# A nanobody against a RelE/ParE family toxin

The most distinctive residue of this site is a glutamate that projects from a helix and, in the starting model, was ringed by hydrogen-bond donors from the nanobody. It belongs to a type II toxin-antitoxin system RelE/ParE family toxin from Roseospira navarrensis. All the structures described here were predicted, and every change in binding came from a calculation on those models, not from experiment.

Target sequence: MRGRGRSRRSPVAESALRWASPALKALKAMPNPVRETVSFALVQARMGLTHLKAKPMKGLGPGVFEVALTHKGDAYRLIYTTRVEGVVFVAHCFVKKSTSGIKTPKHIIDAAEQRLKNF

Starting nanobody: EVQLVESGGGLVQAGGSLRLSCAASGRTYSIYYVGWFRQAPGKERTFVARINWIIRTTYYADSVKGRFTISRDNAKNTVYLQMNSLKPEDTAIYYCAALRPNFSGGYTIYWGQGTQVTVSS

Modelled complex:
């Protein structure tokens, strides 16, 4: 690296995947196919890649993504951020019942926002 | 880049047990699966077991279900294959493999050097 650049490369350690405790608990309760896809998306995020089903959540600031998955009629969501270099932080993981087929509920967004401030 | 080092192979009597280890180093944050494969003399390499690096879900080949257990140490980048009720048919070189996601949704595979398991009758 030339010494005049402002960019820095930070190593990514094993503990770079961080979880809000309720998000990890929720993921452990999900069906295995959902958990497998979530884990794939998170490994991609740790590599600086973005899963095909991950979309930016612009209302929560830059570097925040939502992964939307469907399994047996239920919608599953994962909210994570890469805004801190070298860290992937999972702020929320939840099931959205099929009867509420619109945007992520406000209380979920608020919970994710609070966790994003405190990690 | 991920490096894998297998250990724990050896000679064992039929009905016995062995525990293989696969120590991962390098960019281990990029690992999606770690698996064990085996290659008997004159045969193609075949799947034995895999574990998801993060969520620890497991899959086994039918030929080893109930006898082999794959697991991961929480504090170390090490995956184990506990092999019980070993049969002469389990004789093979056992290879550890790490599967890393690539840009297009497929995998890059990193292989270890292999460890010999010999089960005598």
């Amino acid at each position: 690296m030339r010494g005049r650049g402002r960019s820095r490369r930070s190593p990514v350690a094993e503990s770079a995947l961080r979880w809000a405790s309720p998000a990890l608990k929720a993921l452990k309760a999900m069906p295995n196919p959902v958990r497998e896809t979530v884990s794939f998306a998170l490994v991609q995020a740790r590599m600086g890649l973005t899963h095909l089903k991950a979309k930016p959540m612009k209302g929560l600031g830059p570097g925040v993504f939502e992964v939307a998955l469907t399994h047996k009629g239920d919608a599953y969501r994962l909210i994570y951020t890469t805004r801190v270099e070298g860290v992937v932080f999972v702020a929320h993981c939840f099931v959205k019942k099929s009867t509420s087929g619109i945007k992520t509920p406000k209380h979920i967004i608020d919970a994710a926002e609070q966790r994003l401030k405190n990690f | 880049e991920v490096q894998l080092v297998e250990s724990g192979g050896g000679l064992v009597q039929a009905g016995g047990s062995l525990r293989l280890s696969c120590a991962a180093s390098g960019r281990t944050y990029s690992i999606y699966y770690v698996g064990w494969f085996r290659q008997a003399p004159g045969k193609e390499r075949t799947f034995v077991a895999r574990i998801n690096w993060i969520i620890r879900t497991t899959y086994y080949a039918d030929s080893v279900k109930g006898r082999f257990t794959i697991s991961r140490d929480n504090a170390k980048n090490t995956v184990y294959l506990q092999m019980n009720s070993l049969k002469p048919e389990d004789t093979a070189i056992y290879y550890c493999a790490a599967l890393r996601p690539n840009f297009s949704g497929g995998y890059t595979i990193y292989w270890g050097q292999g460890t010999q398991v010999t089960v005598s009758s």

Residues are numbered sequentially along each chain, without an antibody numbering scheme. The glutamate is the target's Glu36, and its partners were the binder's Tyr32 and Tyr33 in CDR1 and Asn52 and Thr57 in CDR2. Further along the helix, the target's Phe40, Val43 and Met47 formed a nonpolar surface, covered in part by Pro101 and Tyr107 of CDR3. Each candidate was made from the best design so far and compared with it.

## 1. Position 57

Proline in place of the binder's Thr57, in CDR2, was predicted to be severely damaging. The threonine had hydrogen-bonded to the target's Glu36, whereas the variant could not be placed on the target with confidence. Proline has neither a hydroxyl nor a backbone NH to donate, and it restricts the backbone, so both lost bonding and local distortion may have contributed. The starting design was retained.

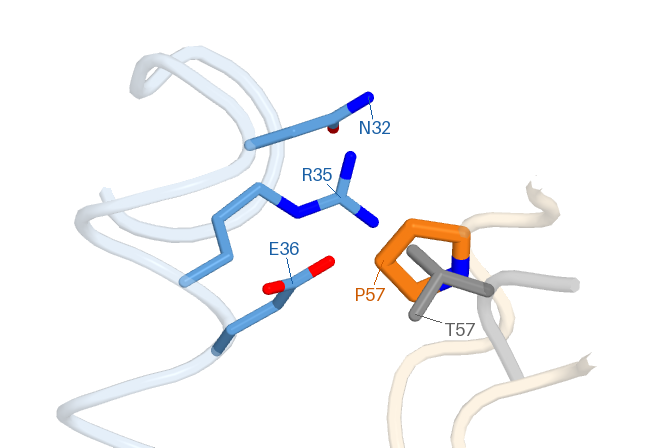
Proline in place of Thr57 near the target's Asn32, Arg35 and Glu36, with the old side chain in gray, the new one in orange and target residues in blue. In every panel, a dashed line is a polar contact in that particular model; the text follows the consensus of the predictions, so the two can differ.

## 2. Position 104

The calculation favored arginine in place of Ser104 in the binder's CDR3. Neither side chain made a consistent contact with the target, but nearby the backbone of the binder's Asn102 gained a hydrogen bond to the target's Gln44. The benefit was therefore probably indirect, perhaps a change in how the loop sat. This candidate became the best design so far.

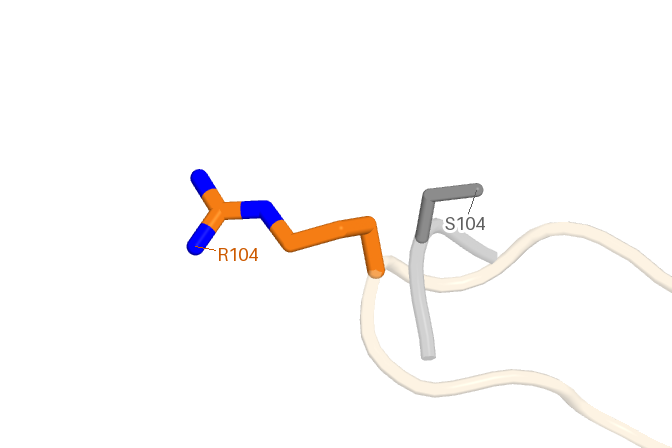
Arginine in place of Ser104, with no target residue near enough to be drawn.

## 3. Position 29

Threonine in place of the binder's Tyr29, in CDR1, brought a large predicted loss. The tyrosine had rested against the target's Ser15, Arg46 and Met47, where a loop lies beside the end of the helix. With threonine, no reliable binding arrangement emerged. A short, branched side chain presumably could not cover the surface that the ring had spanned, and the edit was dropped.

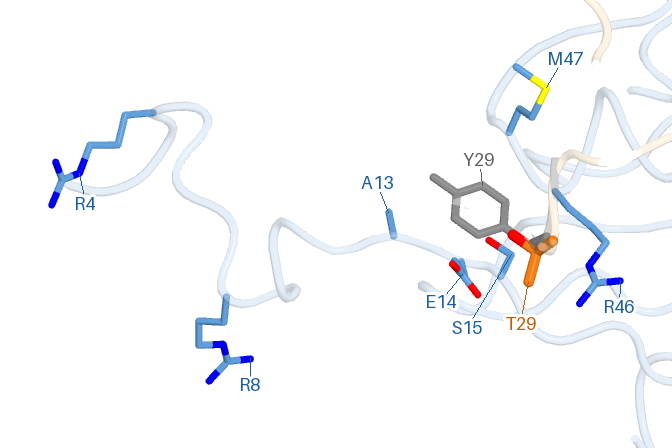
Threonine in place of Tyr29, with target residues including Glu14, Ser15, Arg46 and Met47.

## 4. Position 107

Glutamate in place of Tyr107 in the binder's CDR3 was predicted to weaken binding. The tyrosine had lain against the target's Phe40, which the glutamate only grazed, and the hydrogen bond from the binder's Asn102 backbone to Gln44 disappeared. A carboxylate is a poor partner for a nonpolar ring, and losing the aromatic contact may also have loosened the loop. Tyr107 stayed.

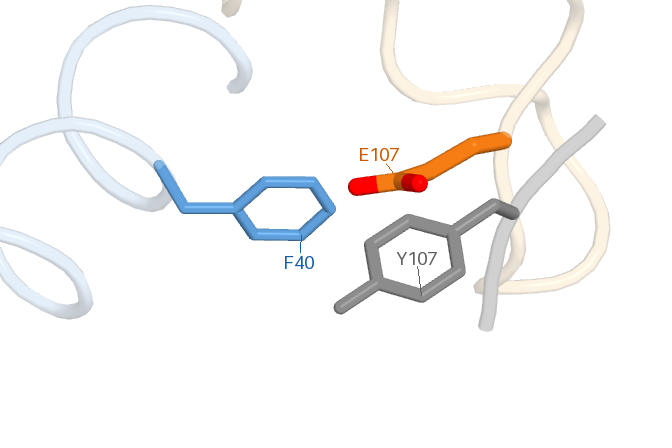
Glutamate in place of Tyr107 beside the target's Phe40.

## 5. Position 101

With valine in place of the binder's Pro101, the candidate was strongly disfavored by the calculation. This CDR3 proline had nestled against the target's Phe40, Val43 and Met47, and without it the model of the complex became uncertain. Valine is also nonpolar and similar in size, so hydrophobicity alone seemed insufficient. The proline's ring shape or its hold on the backbone probably mattered, and it was kept.

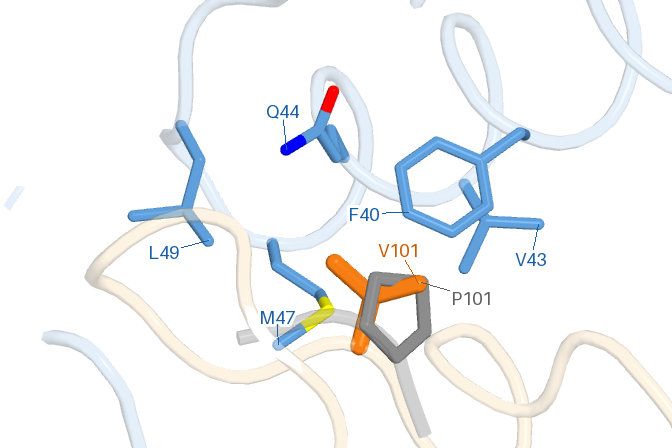
Valine in place of Pro101, laid onto the earlier design's pose, with the target's Phe40, Val43, Gln44, Met47 and Leu49.

## 6. Position 107

Proline in place of the binder's Tyr107 was predicted to weaken binding sharply. The tyrosine's contact with the target's Phe40 gave way to a complex too uncertain to interpret. Like glutamate, proline removed the aromatic ring, and its added constraint on the CDR3 backbone may explain the heavier penalty. The edit was discarded.

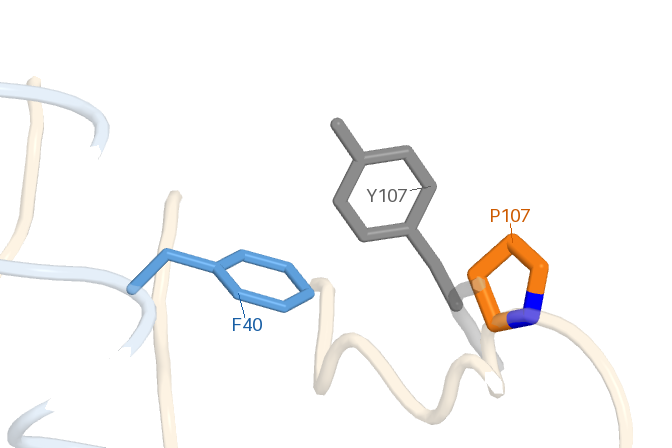
Proline in place of Tyr107, laid onto the earlier design's pose near the target's Phe40.

## 7. Positions 29 and 33

Asparagine in place of Tyr29 and arginine in place of Tyr33, both in the binder's CDR1, together gave a predicted loss. Asn29 touched the target's Glu14 and Arg46 and hydrogen-bonded to the latter through both side chain and backbone. However, it lacked the tyrosine's contacts with Ser15 and Met47, and the binder's Arg100 also left Met47. Arg33 formed a salt bridge with the target's Glu36, replacing the tyrosine's hydrogen bond and close packing.

The new polar interactions apparently did not repay the lost packing, though the blame could not be divided between the edits. Neither was carried forward.

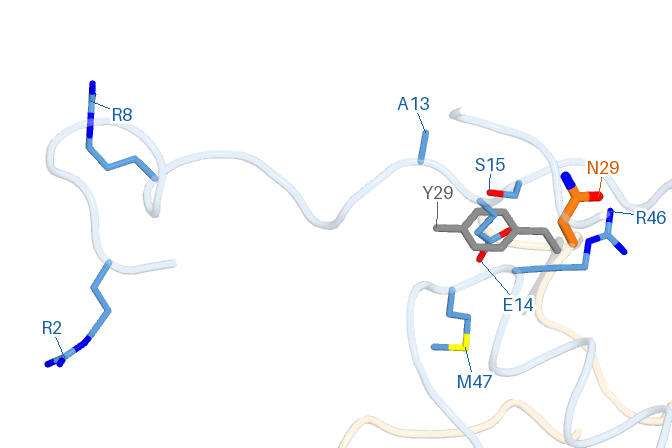
Asparagine in place of Tyr29, with target residues including Glu14, Ser15, Arg46 and Met47.

## 8. Position 105

The calculation disfavored isoleucine in place of Gly105 in the binder's CDR3. The glycine had brushed the target's Phe40 and Gln44, and the isoleucine made similarly light contact with Phe40 and Leu52. The backbone of the binder's Arg104 even gained a hydrogen bond to Gln44, so the contacts did not explain the result. The loop may have needed glycine's conformational freedom, and Gly105 remained.

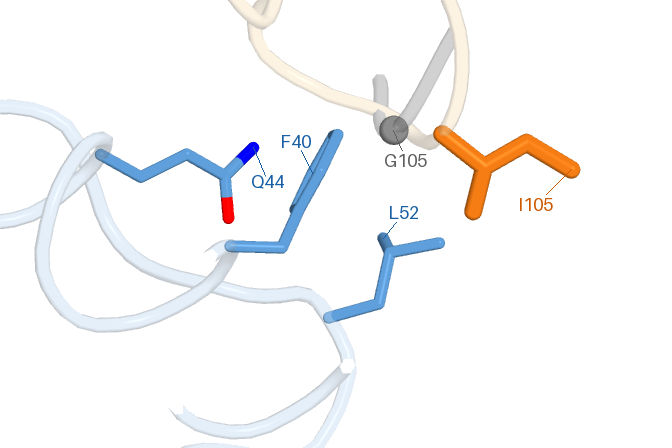
Isoleucine in place of Gly105 near the target's Phe40, Gln44 and Leu52.

## 9. Positions 29 and 55

Alanine in place of the binder's Tyr29, combined with leucine in place of its Ile55, was predicted to be damaging. Ala29 touched the target's Glu14 and formed a backbone hydrogen bond with it, but gave up Ser15, Arg46 and Met47. In CDR2, Ile55 had lain along the target's Arg35, Glu36 and Ser39. Leucine kept Arg35 and Ser39 and reached Trp19 and Leu27, but left Glu36.

The binder's Asn52 and Thr57 lost their hydrogen bonds to Glu36 as well. Either this retreat from the glutamate or the missing ring at position 29 could have accounted for the loss, and both edits were dropped.

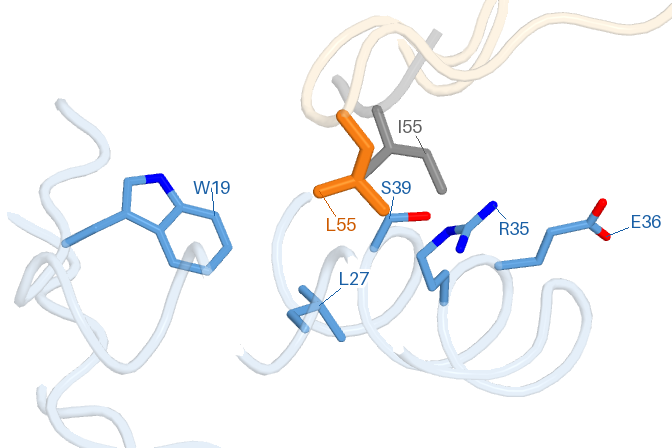
Leucine in place of Ile55 with the target's Trp19, Leu27, Arg35, Glu36 and Ser39.

## 10. Position 103

Serine in place of Phe103 in the binder's CDR3 was predicted to be advantageous. The serine still met the target's Leu49, as the phenylalanine had, and the binder's Tyr32 gained packing against Glu36. The large ring was evidently dispensable here, and removing it may have let the nanobody settle better on the helix. This candidate, which also carried Arg104, became the best design so far.

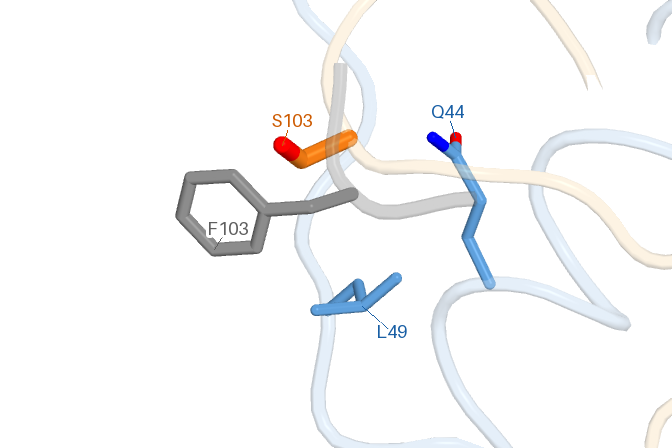
Serine in place of Phe103 near the target's Gln44 and Leu49.

## 11. Positions 29 and 54

Phenylalanine in place of the binder's Tyr29, together with leucine in place of its Ile54, was predicted to strengthen binding. Phe29 preserved the contacts with the target's Arg46 and Met47 and added Glu14. In CDR2, Leu54 stayed against the target's strand residue Leu17 while exchanging Val43 for Ser39.

Unlike threonine, asparagine and alanine, phenylalanine kept a ring at position 29, which suggested that the ring mattered more than the hydroxyl. Neither edit was tried alone, so the gain belonged to the pair. Both were carried into the new best design so far.

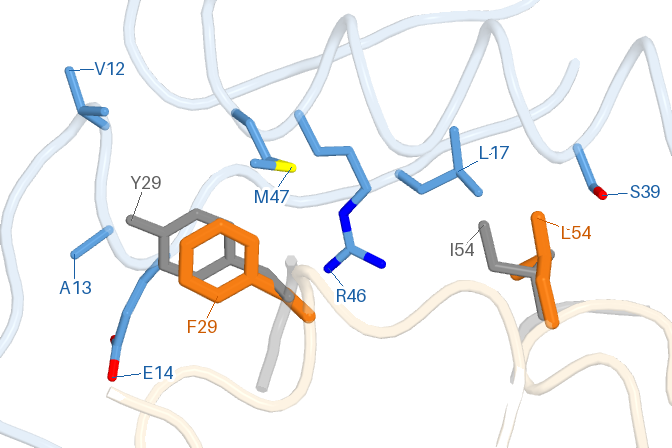
Phenylalanine in place of Tyr29 and leucine in place of Ile54, with target residues including Glu14, Leu17, Ser39, Arg46 and Met47.

## 12. Positions 55 and 105

A large predicted loss followed from leucine in place of the binder's Ile55 and glutamate in place of its Gly105. Ile55 had sat against the target's Arg35 and Glu36, with Gly105 just reaching Phe40, but the variant had no dependable placement. Leucine may have disturbed CDR2, while glutamate both removed a flexible glycine and brought charge near a nonpolar ring. Their effects could not be separated, and neither was kept.

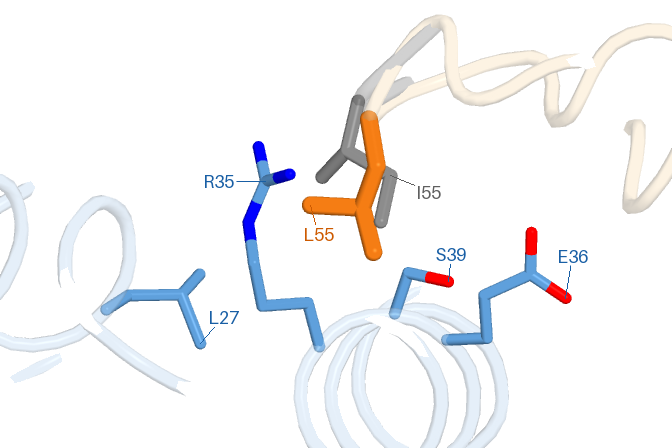
Leucine in place of Ile55, laid onto the earlier design's pose, with the target's Leu27, Arg35, Glu36 and Ser39.

## 13. Position 30

Tyrosine in place of Ser30 in the binder's CDR1 was disfavored by the calculation. Both residues touched the target's Met47, and the larger one found no additional partner. The contacts offered no clear reason for the loss, although crowding was possible. The serine stayed.

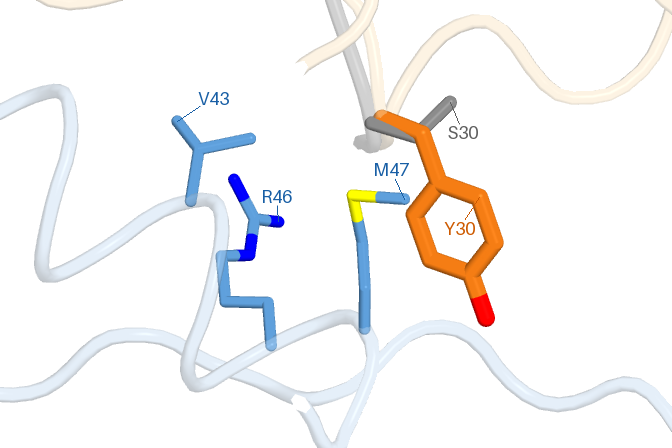
Tyrosine in place of Ser30 near the target's Val43, Arg46 and Met47.

## 14. Position 52

Histidine in place of the binder's Asn52, in CDR2, was predicted to be highly damaging. The asparagine had hydrogen-bonded to the target's Ser39, and the histidine variant yielded no convincing complex. Histidine can also form hydrogen bonds, but its bulkier ring probably could not reproduce the amide's geometry so close to the helix. The edit was set aside.

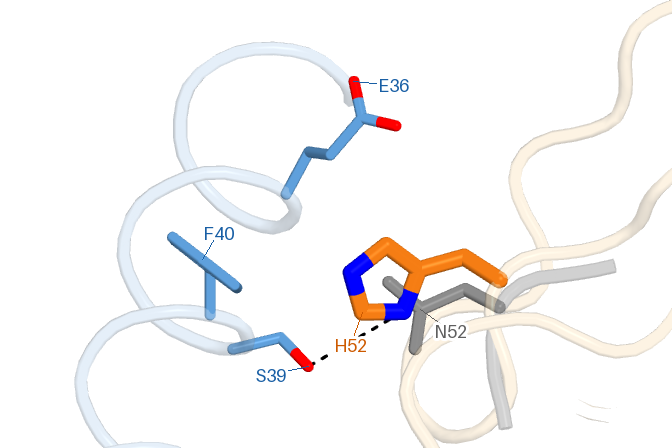
Histidine in place of Asn52 beside the target's Glu36, Ser39 and Phe40.

## 15. Position 57

Lysine in place of the binder's Thr57 gave a predicted loss. It kept the threonine's contact with the target's Asn32 but lost the hydrogen bond to Glu36 and, despite its charge, formed no salt bridge. The binder's Asn52 regained its hydrogen bond and packing with Glu36, and Tyr32 traded packing for a hydrogen bond there, yet these shifts did not compensate. Taken with the proline result, this suggested that a short hydroxyl-bearing side chain suited the position. Thr57 was retained.

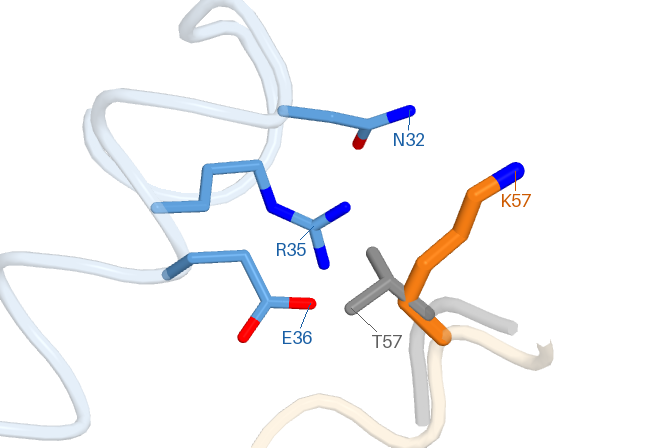
Lysine in place of Thr57 near the target's Asn32, Arg35 and Glu36.

## 16. Position 107

Serine in place of the binder's Tyr107 was predicted to weaken binding. It made only glancing contact with the target's Phe40, against which the tyrosine had rested. Elsewhere the binder's Asn52 re-engaged Glu36 and Leu54 reached Leu42, while Tyr32 lost its packing against Glu36. Since a neutral replacement also fell short, the missing ring seemed the common factor at this position. The tyrosine remained.

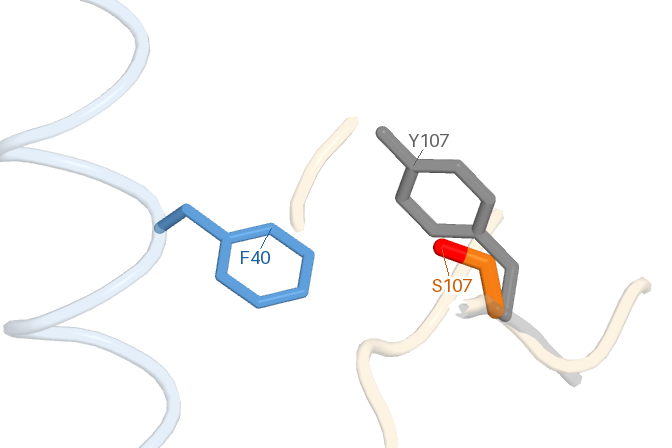
Serine in place of Tyr107 beside the target's Phe40.

## 17. Position 55

The calculation disfavored phenylalanine in place of the binder's Ile55. The ring kept the contact with the target's Arg35 and added Trp19, Leu27 and Ser39, while the binder's Leu54 picked up Val43. However, the isoleucine's contact with Glu36 was lost, as it had been with leucine in candidate 9. A close fit beside the glutamate apparently counted for more than a wider hydrophobic reach, and the edit was dropped.

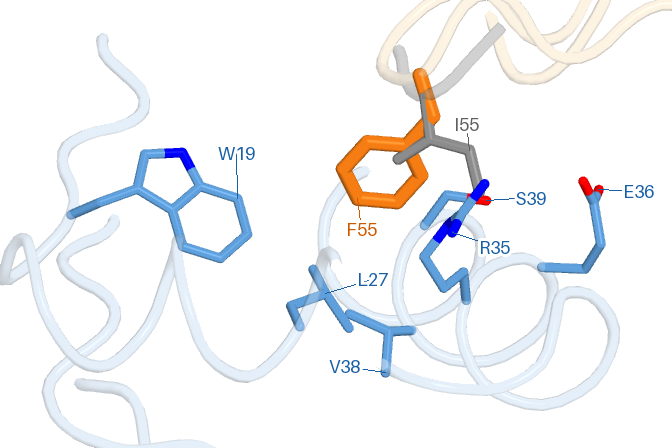
Phenylalanine in place of Ile55, with target residues including Trp19, Leu27, Arg35, Glu36 and Ser39.

## What this target wants from a binder

The overall best was candidate 11, which carried Phe29, Leu54, Ser103 and Arg104. It was very strongly favored over the starting nanobody by the calculation, and its interface was predicted with confidence.

Final nanobody: EVQLVESGGGLVQAGGSLRLSCAASGRTFSIYYVGWFRQAPGKERTFVARINWLIRTTYYADSVKGRFTISRDNAKNTVYLQMNSLKPEDTAIYYCAALRPNSRGGYTIYWGQGTQVTVSS

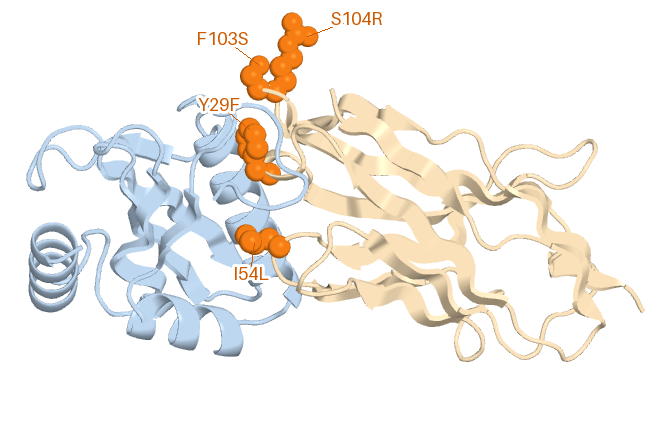
The whole final complex, with the target in pale blue, the binder in pale orange and the side chains that differ from the start as orange spheres.

Around the target's Glu36 and Ser39, the predictions favored neutral hydrogen-bonding groups in a close fit. In the final model, the binder's Tyr33 and Thr57 bonded to Glu36, Tyr32 to its backbone and Asn52 to Ser39. Isoleucine suited binder position 55, against Arg35 and Glu36, and leucine at 54 met the target's Leu17.

Further along the helix, they favored rings: proline at binder position 101 against the target's Phe40 and Val43, tyrosine at 107 against Phe40, and an aromatic residue at 29 against Arg46 and Met47. Small residues were preferred at binder positions 30, 103 and 105. Arginine at 104 appeared to help indirectly, arriving with the hydrogen bond from the Asn102 backbone to the target's Gln44.

The predictions argued against removing those rings, introducing proline at 57 or 107, and adding bulk at 30, 52, 55 or 105. Neither candidate that placed a positive charge near Glu36 was favored, and extra contacts brought no predicted gain when they displaced the packing and hydrogen bonds already holding the helix.